Mutating a nanobody against PilT

The binder covers a largely helical surface of the twitching motility protein PilT from Parazoarcus communis, where nonpolar side chains lie among glutamines and charged residues, bordered by loops. It is a nanobody of 115 residues with three binding loops, CDR1 to CDR3.

Target sequence: MNSMTTVCVDTNIWVYALTRPTSGDPSRHERAQQAIQATESVLITPQIINELGFVLRRKQGWQDAELRPFIEQLQSDCRLHIPSAQWHLLALDLRNAHRLAYWDSLIVAAAIEAGCDTLLSEDMHDGHTLPGIRILNPLV

Starting binder: QVQLQESGGGLVQPGGSLRLSCAASGSGSNFLVGGWYRQPPGKQREWVATIYFSNDIDYADSVKGRFAISRDNAKNTVYLQMNDLKPEDTAVYYCNAWNLLDLSWGQGTQVTVSS

Computed backbone of the complex, before any changes:
Amino acid sequence: MNSMTTVCVDTNIWVYALTRPTSGDPSRHERAQQAIQATESVLITPQIINELGFVLRRKQGWQDAELRPFIEQLQSDCRLHIPSAQWHLLALDLRNAHRLAYWDSLIVAAAIEAGCDTLLSEDMHDGHTLPGIRILNPLV
Amino acid sequence: QVQLQESGGGLVQPGGSLRLSCAASGSGSNFLVGGWYRQPPGKQREWVATIYFSNDIDYADSVKGRFAISRDNAKNTVYLQMNDLKPEDTAVYYCNAWNLLDLSWGQGTQVTVSS
């Protein structure tokens, strides 16, 4: 019997919640924050942490002094899932069956393995239901 | 749960200045993103300004050049300096704060600009 809704939040949604929108209107930023706030349990993975570190440092000008406490907070407040040895094989199966981009398939596979109900992402097919998980774009 | 307390509102003459403060306290009180909104009499709440974690800032067009948002991370406080106030700036001003998993709102502080 499930007892908790667990949501995986893809890197792009985190970036919208934290940073100035490139299009100028803060509504996407606000929608990302609201979507994260609405979850009972937020899942992160090493891939998501890696991608966040890359984007925030290289593309948004963050320094290590800012990044360190942010990563510490993520790990403290979210459920960290370490993917199993079968992670890449599941991702390839999903990619073939559902036309996911390569990096997206890895995130989806990790989220399915962790038992997430929902994956929040801008870059995947909104509303697409896969075995065990729904992909939702909270920005529309 | 983060708790936000606004202060600094009041009655001021046109052309005057006020400085609003928004102090965060409680569990998870780090400001990652801070914002100010206002609700004029009889109107819906509207966005005023946002300060992002990288210290990038956006303002609504109606306040650019007159208002300045800033923050003090050591005090977990965000400020709104309001200069050259006009009667149309009369509103209840609300702050919000996002601290990773929560978006919290203050209770609001009244700003009244009248002769």

Residues are numbered sequentially along each chain, without an antibody numbering scheme. All structures and outcomes are computed rather than measured, with each effect drawn from a comparison of predicted interfaces. Each step mutates the baseline, the best design so far, and is judged against it.

1. L32A/W98K changes two loops. In CDR1, L32 rests on target L18, while W98 in CDR3 lies against target W14, A17, L18, Q33 and I36. Relative to the baseline, predicted binding deteriorates sharply, and no reliable complex emerges. Shrinking the leucine and placing a charge on a mostly nonpolar patch could each be responsible.

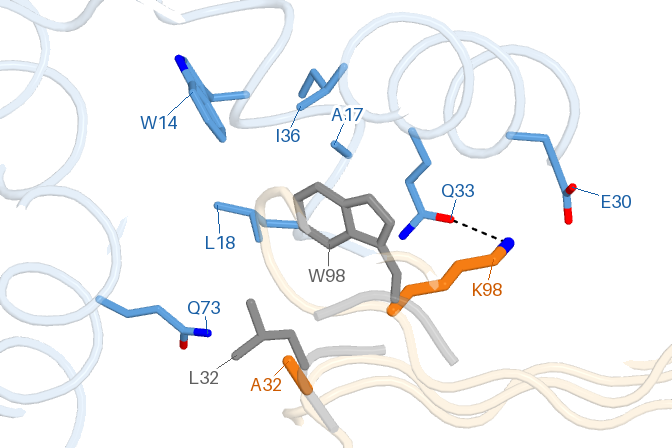
W98K and L32A near target W14, A17, L18 and I36, with old side chains in gray, new ones in orange and target residues in blue. The close-ups each come from a single predicted structure, whose polar contacts are dashed; the text follows the consensus of the predictions, so the two can differ.

2. W98L/L103M replaces the same tryptophan and a CDR3 leucine whose backbone hydrogen-bonds to target Q37. The pair makes the nanobody a much poorer predicted binder, with no dependable placement on the target. Leucine may cover too little of the patch under the tryptophan, though L103M could also contribute.

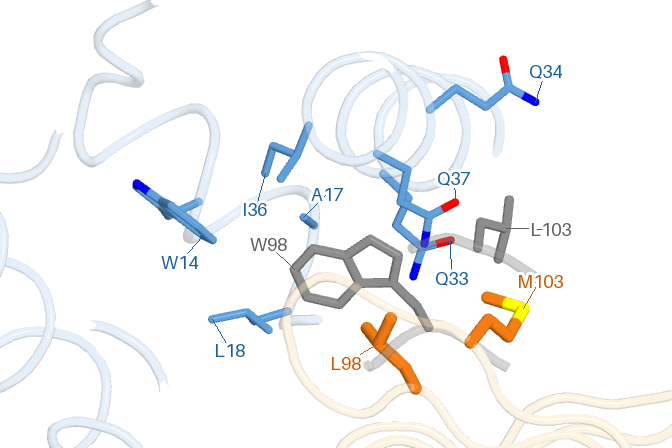
W98L and L103M near target W14, L18, Q33 and Q37.

3. Y52L alters a CDR2 tyrosine that touches target T19, R20, P21 and H29. Predicted affinity turns out far lower, and the binding mode becomes uncertain. This design appears to depend on the tyrosine's broad contact with the target loop.

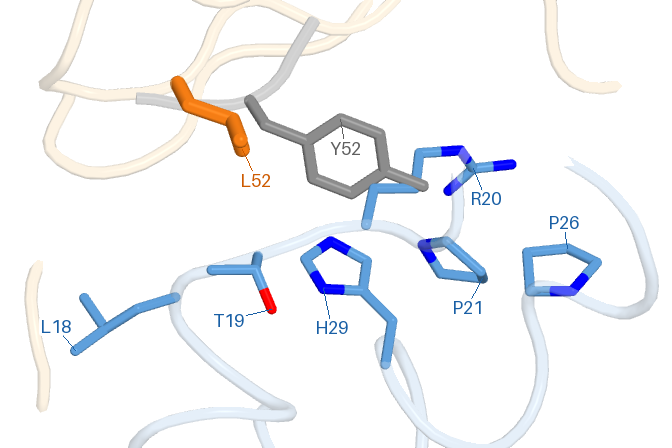
Y52L near target T19, R20, P21 and H29.

4. F53Y adds a hydroxyl to a CDR2 ring lying against target W62 and E66. Modelled binding remains comparable. The tyrosine keeps both neighbours and hydrogen-bonds to the E66 backbone, but binder Y37 loses its hydrogen bond to target E30 and binder L100 leaves target F70. Gains and losses may cancel, and the baseline stands.

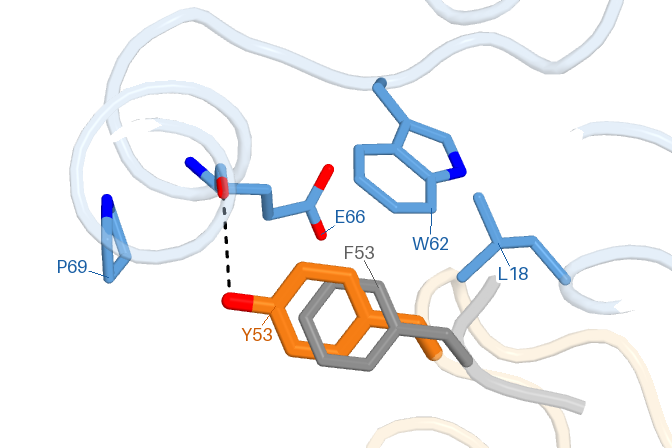
F53Y near target W62 and E66.

5. V33L/Y52I/L101Y touches all three loops. V33 contacts target L18 and H29, Y52 covers the target loop around R20, and L101 sits against target V42, D77 and C78. Predicted binding deteriorates greatly, leaving no trustworthy complex. Loss of the tyrosine might suffice, as in step 3, but the two enlarged side chains may also crowd the interface.

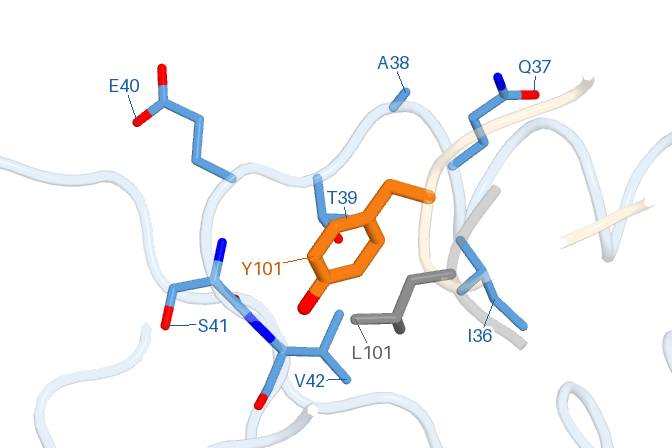
L101Y, laid onto the earlier design's pose, near target I36, Q37 and V42.

6. S29H/S54N replaces two serines. S29 in CDR1 has no consistent partner, and S54 in CDR2 only grazes target Q60 and W62. The pair makes the nanobody a better predicted binder and is carried forward. Binder H29 now meets target P69 and hydrogen-bonds through its backbone to target Q73. N54 lies against target W62 and bonds to the backbone of target Q60. Longer polar side chains plausibly bridge gaps that serine leaves open, although their separate shares are unknown.

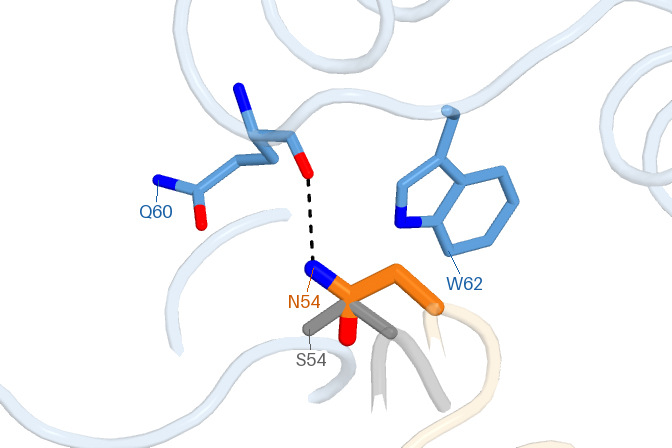
S54N near target Q60 and W62.

7. I57T/N99L changes two peripheral residues: I57 in CDR2 brushes target R20, and N99 in CDR3 now only skims target Q73 and D77. Computed affinity turns out higher, and both mutations join the baseline. T57 remains marginal, while the L99 backbone hydrogen-bonds to target Q73. Binder H29 gains a hydrogen bond to target D77 and the binder N30 backbone gains one to Q73, though binder L100 loses D77. The benefit may be indirect, through better seating of the loops.

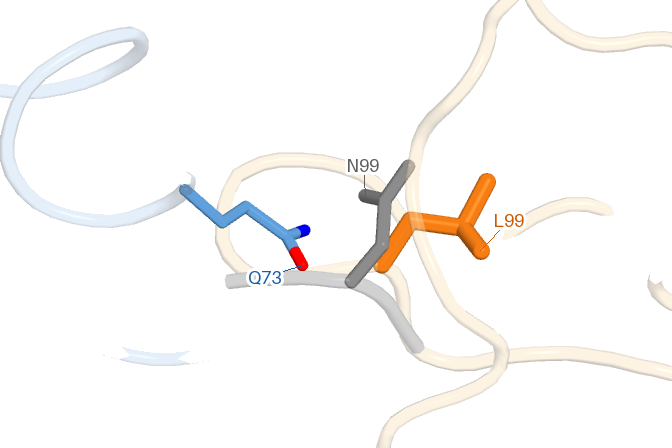
N99L near target Q73.

8. W98E replaces the ring that now covers target A17, L18, Q33 and I36 and hydrogen-bonds to target Q37. Predicted binding deteriorates severely, and the model cannot place the binder with confidence. This single mutation shows that the position matters, probably because glutamate both removes nonpolar surface and brings a charge that is costly to bury.

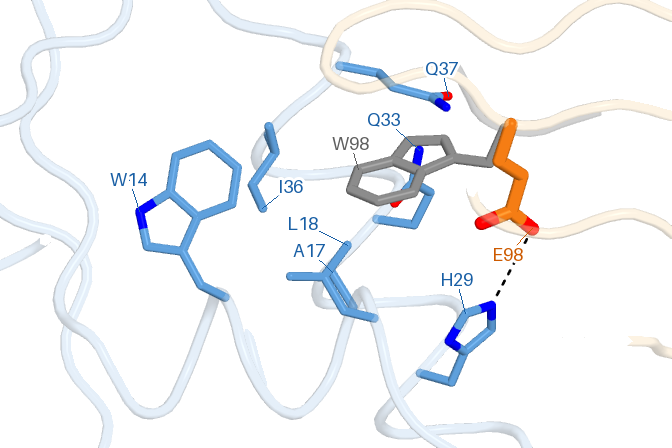
W98E near target A17, L18, Q33, I36 and Q37.

9. F53Y is tried on the present baseline, where F53 touches target W62, E66 and P69. Relative to that baseline, predicted binding deteriorates. The tyrosine loses P69 and forms no bond to the E66 backbone. Binder L100 regains target D77, but hydrogen bonds from binder N30 to target Q73 and from binder W98 to target Q37 disappear. Unlike in step 4, the hydroxyl seems to offer nothing to offset the disturbance.

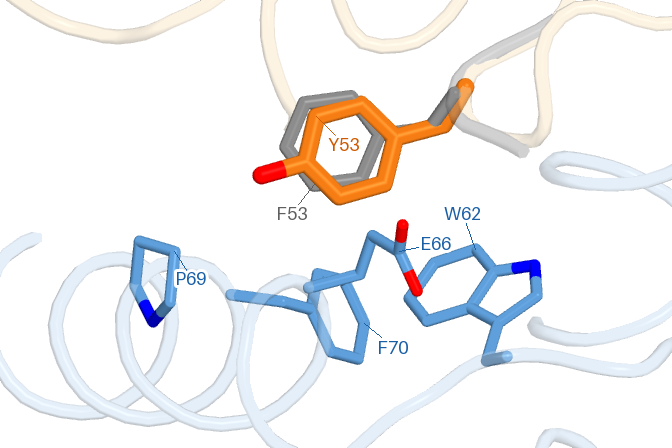
F53Y near target W62, E66 and P69.

10. H29F/N30P/F53L replaces that phenylalanine and two CDR1 residues, H29 and N30, which hydrogen-bond to target D77 and Q73 respectively. The set makes the nanobody a poorer predicted binder. F29 lies along target E72, Q73 and S76, P30 meets target P69, and L53 keeps only target W62 and E66. Neither phenylalanine nor proline can donate the former side-chain hydrogen bonds, a possible cause, though no mutation is isolated.

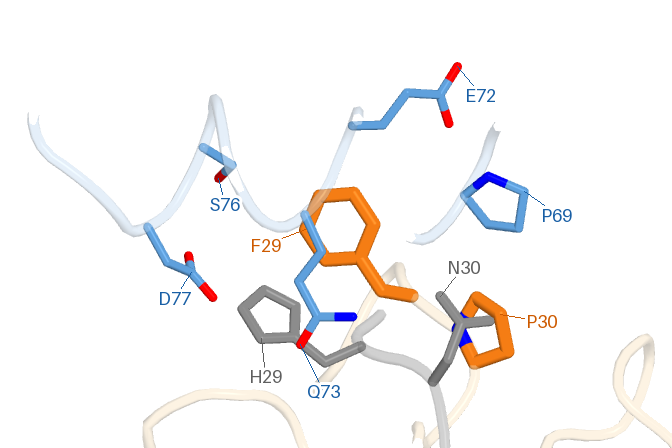
H29F and N30P near target P69, E72, Q73, S76 and D77.

11. V33T/W98F/L99F alters the centre of the interface. V33 touches target H29, W98 covers the patch around target L18, and the L99 backbone bonds to target Q73. Predicted affinity turns out higher, and all three are kept. F98 retains target A17, L18, Q33 and I36 without the Q37 hydrogen bond, while F99 only brushes target D77. T33 contacts target L18 and H29 and hydrogen-bonds to target Q33. In the binder framework, Y37 bonds to target E30 and W47 reaches target P26. A smaller ring and an added hydroxyl may let this side settle closer, outweighing CDR1 hydrogen bonds lost at target Q73 and D77.

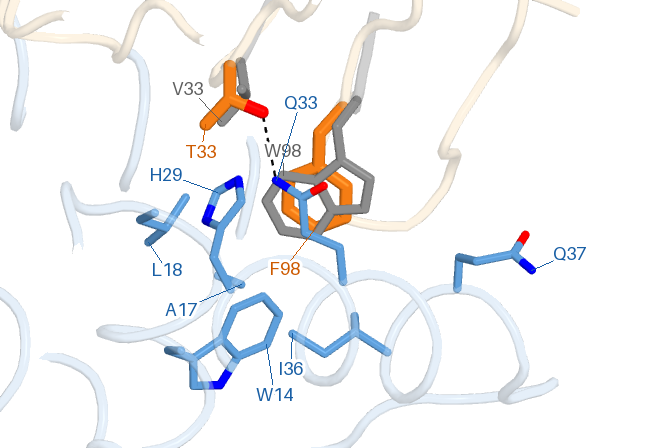
W98F and V33T near target A17, L18, H29, Q33 and I36.

12. Y52L is applied to this baseline, whose tyrosine touches target L18, T19, R20 and H29. Computed binding remains comparable, and the mutation is not adopted. L52 keeps only T19, while binder W47 and T50 pick up target R20 as T57 and D58 lose contacts with it. The contrast with step 3 suggests that the interface now has enough support elsewhere to spare the ring.

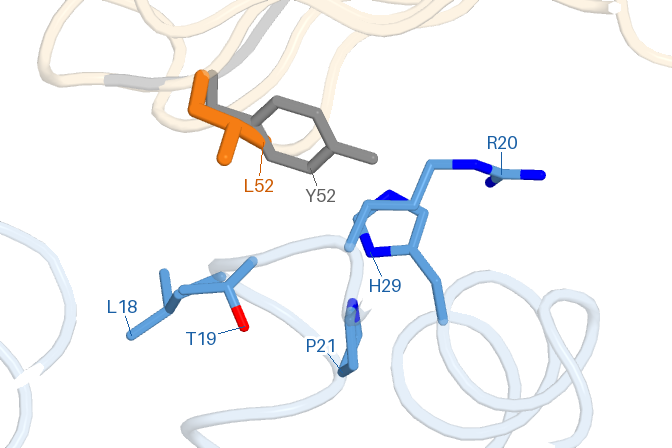
Y52L near target L18, T19, R20 and H29.

13. F98H/L101N puts polar residues at two CDR3 positions. F98 covers target A17, L18, Q33 and I36, and L101 rests on target V42, D77 and C78. Predicted binding deteriorates steeply. H98 engages only Q33, with which it forms a hydrogen bond, and N101 merely skims its surroundings. Binder T33 also loses target L18 and H29. One new polar bond seems poor compensation for so much nonpolar contact.

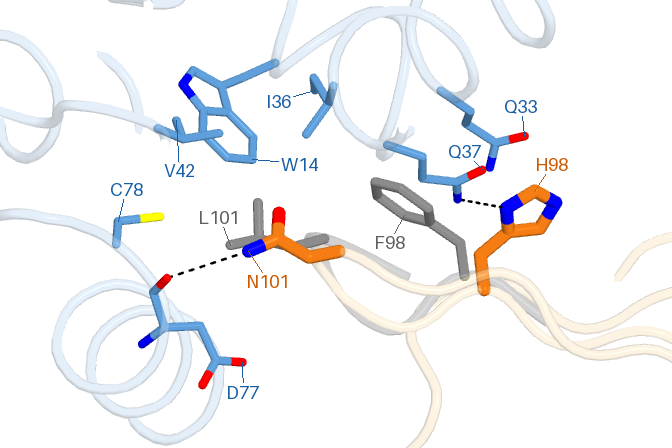
F98H and L101N near target Q33, I36, V42, D77 and C78.

14. Y52F removes the hydroxyl from the ring touching target L18, T19, R20 and H29. It leaves the nanobody an equivalent predicted binder, so the baseline is retained. F52 keeps all these neighbours except H29, suggesting that the hydroxyl contributes little here.

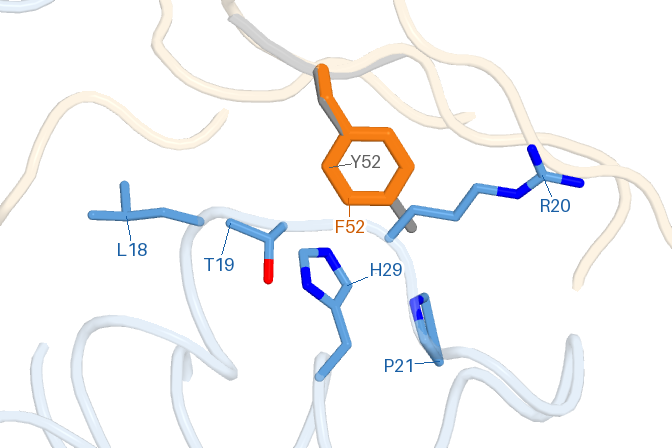
Y52F near target L18, T19, R20 and H29.

15. H29S/F98W restores two starting residues, replacing the histidine against target Q73 and the phenylalanine on the target L18 patch. Modelled affinity turns out lower. S29 hydrogen-bonds to Q73, and W98 adds target W14 to the patch it covers. However, binder T33 loses target L18 and H29, and binder Y37 loses its packing against target E30. The larger ring may hold these neighbours away, though the serine could share the cost.

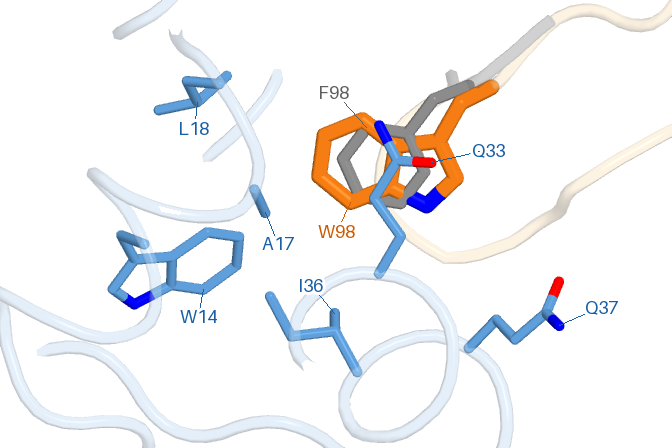
F98W near target W14, A17, L18, Q33 and I36.

16. H29N/Y52W changes the histidine touching target Q73 and the tyrosine on target L18, T19, R20 and H29. Predicted binding deteriorates. N29 keeps Q73, W52 adds target P21, and binder D56 forms a salt bridge with target R20, while binder F53 loses target P69. These contacts do not readily explain the decline.

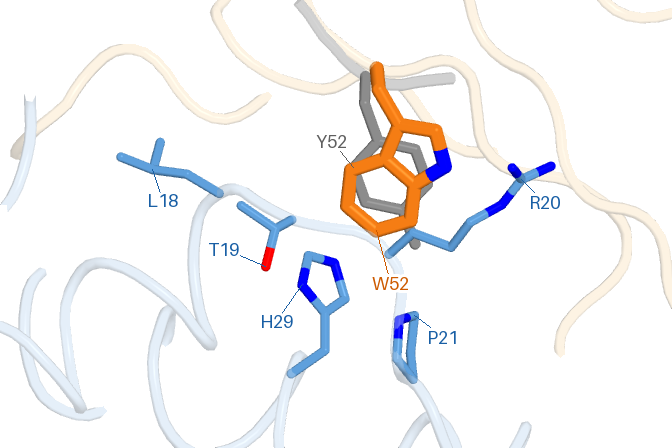
Y52W near target L18, T19, R20, P21 and H29.

17. L32F/F98L swaps two side-chain types. L32 touches target L18 and F70, and F98 covers target A17, L18, Q33 and I36. Relative to the baseline, expected binding deteriorates. F32 extends to target W62 and Q73, but L98 retains only Q33, and binder T33 loses its target contacts. A ring added at 32 apparently cannot replace the one removed at 98.

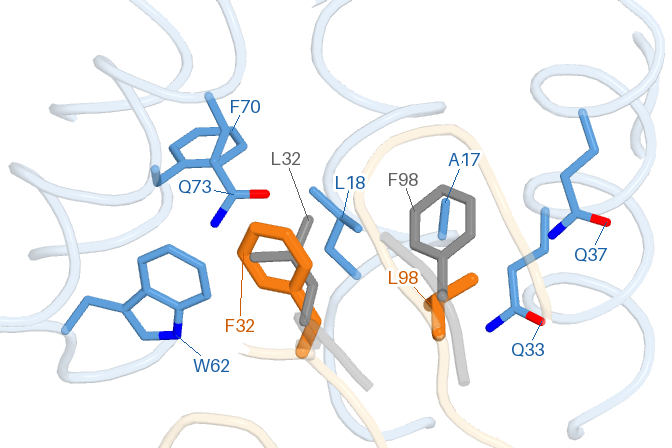
L32F and F98L near target L18, Q33, W62, F70 and Q73.

18. D58N neutralizes a CDR2 aspartate that lies against target R20 and forms a salt bridge with it. The mutation makes the nanobody a better predicted binder and is kept. N58 still touches R20 and now reaches target G24, hydrogen-bonding to its backbone. The binder F99 backbone bonds to target Q73, while binder F53 loses target P69. An exposed salt bridge can be worth little, and an amide, able to donate as well as accept hydrogen bonds, may suit this loop better.

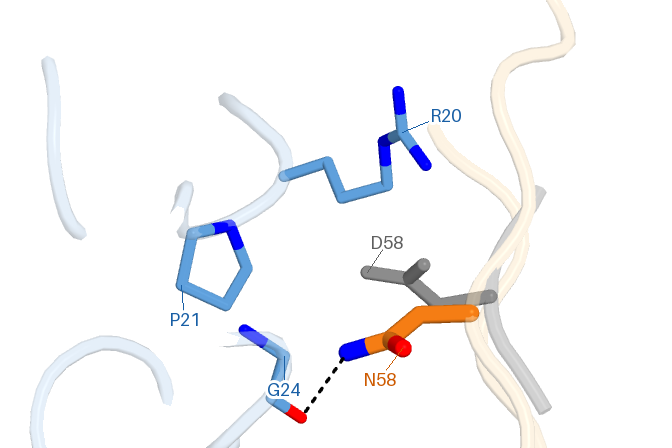
D58N near target R20, P21 and G24.

The best design is that of step 18, which differs from the start by S29H/V33T/S54N/I57T/D58N/W98F/N99F. It is predicted to bind far better, and its modelled interface is well defined.

Final binder: QVQLQESGGGLVQPGGSLRLSCAASGSGHNFLTGGWYRQPPGKQREWVATIYFNNDTNYADSVKGRFAISRDNAKNTVYLQMNDLKPEDTAVYYCNAFFLLDLSWGQGTQVTVSS

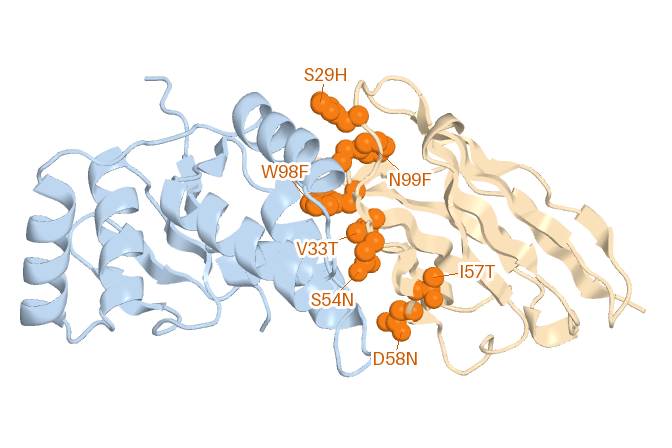
The final complex, with the target in pale blue, the binder in pale orange and side chains that differ from the start as orange spheres.

The predictions favor a nonpolar core on this target. Binder position 98 calls for a hydrophobic aromatic ring over target A17, L18, Q33 and I36, with phenylalanine in the best design. Leucines complete the core: binder L32 on target L18 and F70, L100 among target W14, F70 and L74, and L101 beside target V42 and C78. These leucines are either untested or changed only alongside other residues, so their individual importance is less certain.

Around the core, the predictions favor uncharged polar side chains: binder H29 at target Q73, T33 at target Q33, N54 at the target Q60 backbone and N58 at the target G24 backbone. Only N58 has its benefit isolated. Binder Y37 and the L103 backbone add hydrogen bonds to target E30 and Q37. At position 52, tyrosine, phenylalanine and leucine perform comparably once the interface has matured, although the starting design does not tolerate leucine. At 53, phenylalanine against target W62 is the safer choice.

The predictions weigh against charge at 98, and against the tested combinations that put leucine or histidine there or asparagine at 101. They also caution against assuming that a larger ring or a salt bridge helps, or that a mutation behaves alike on every baseline.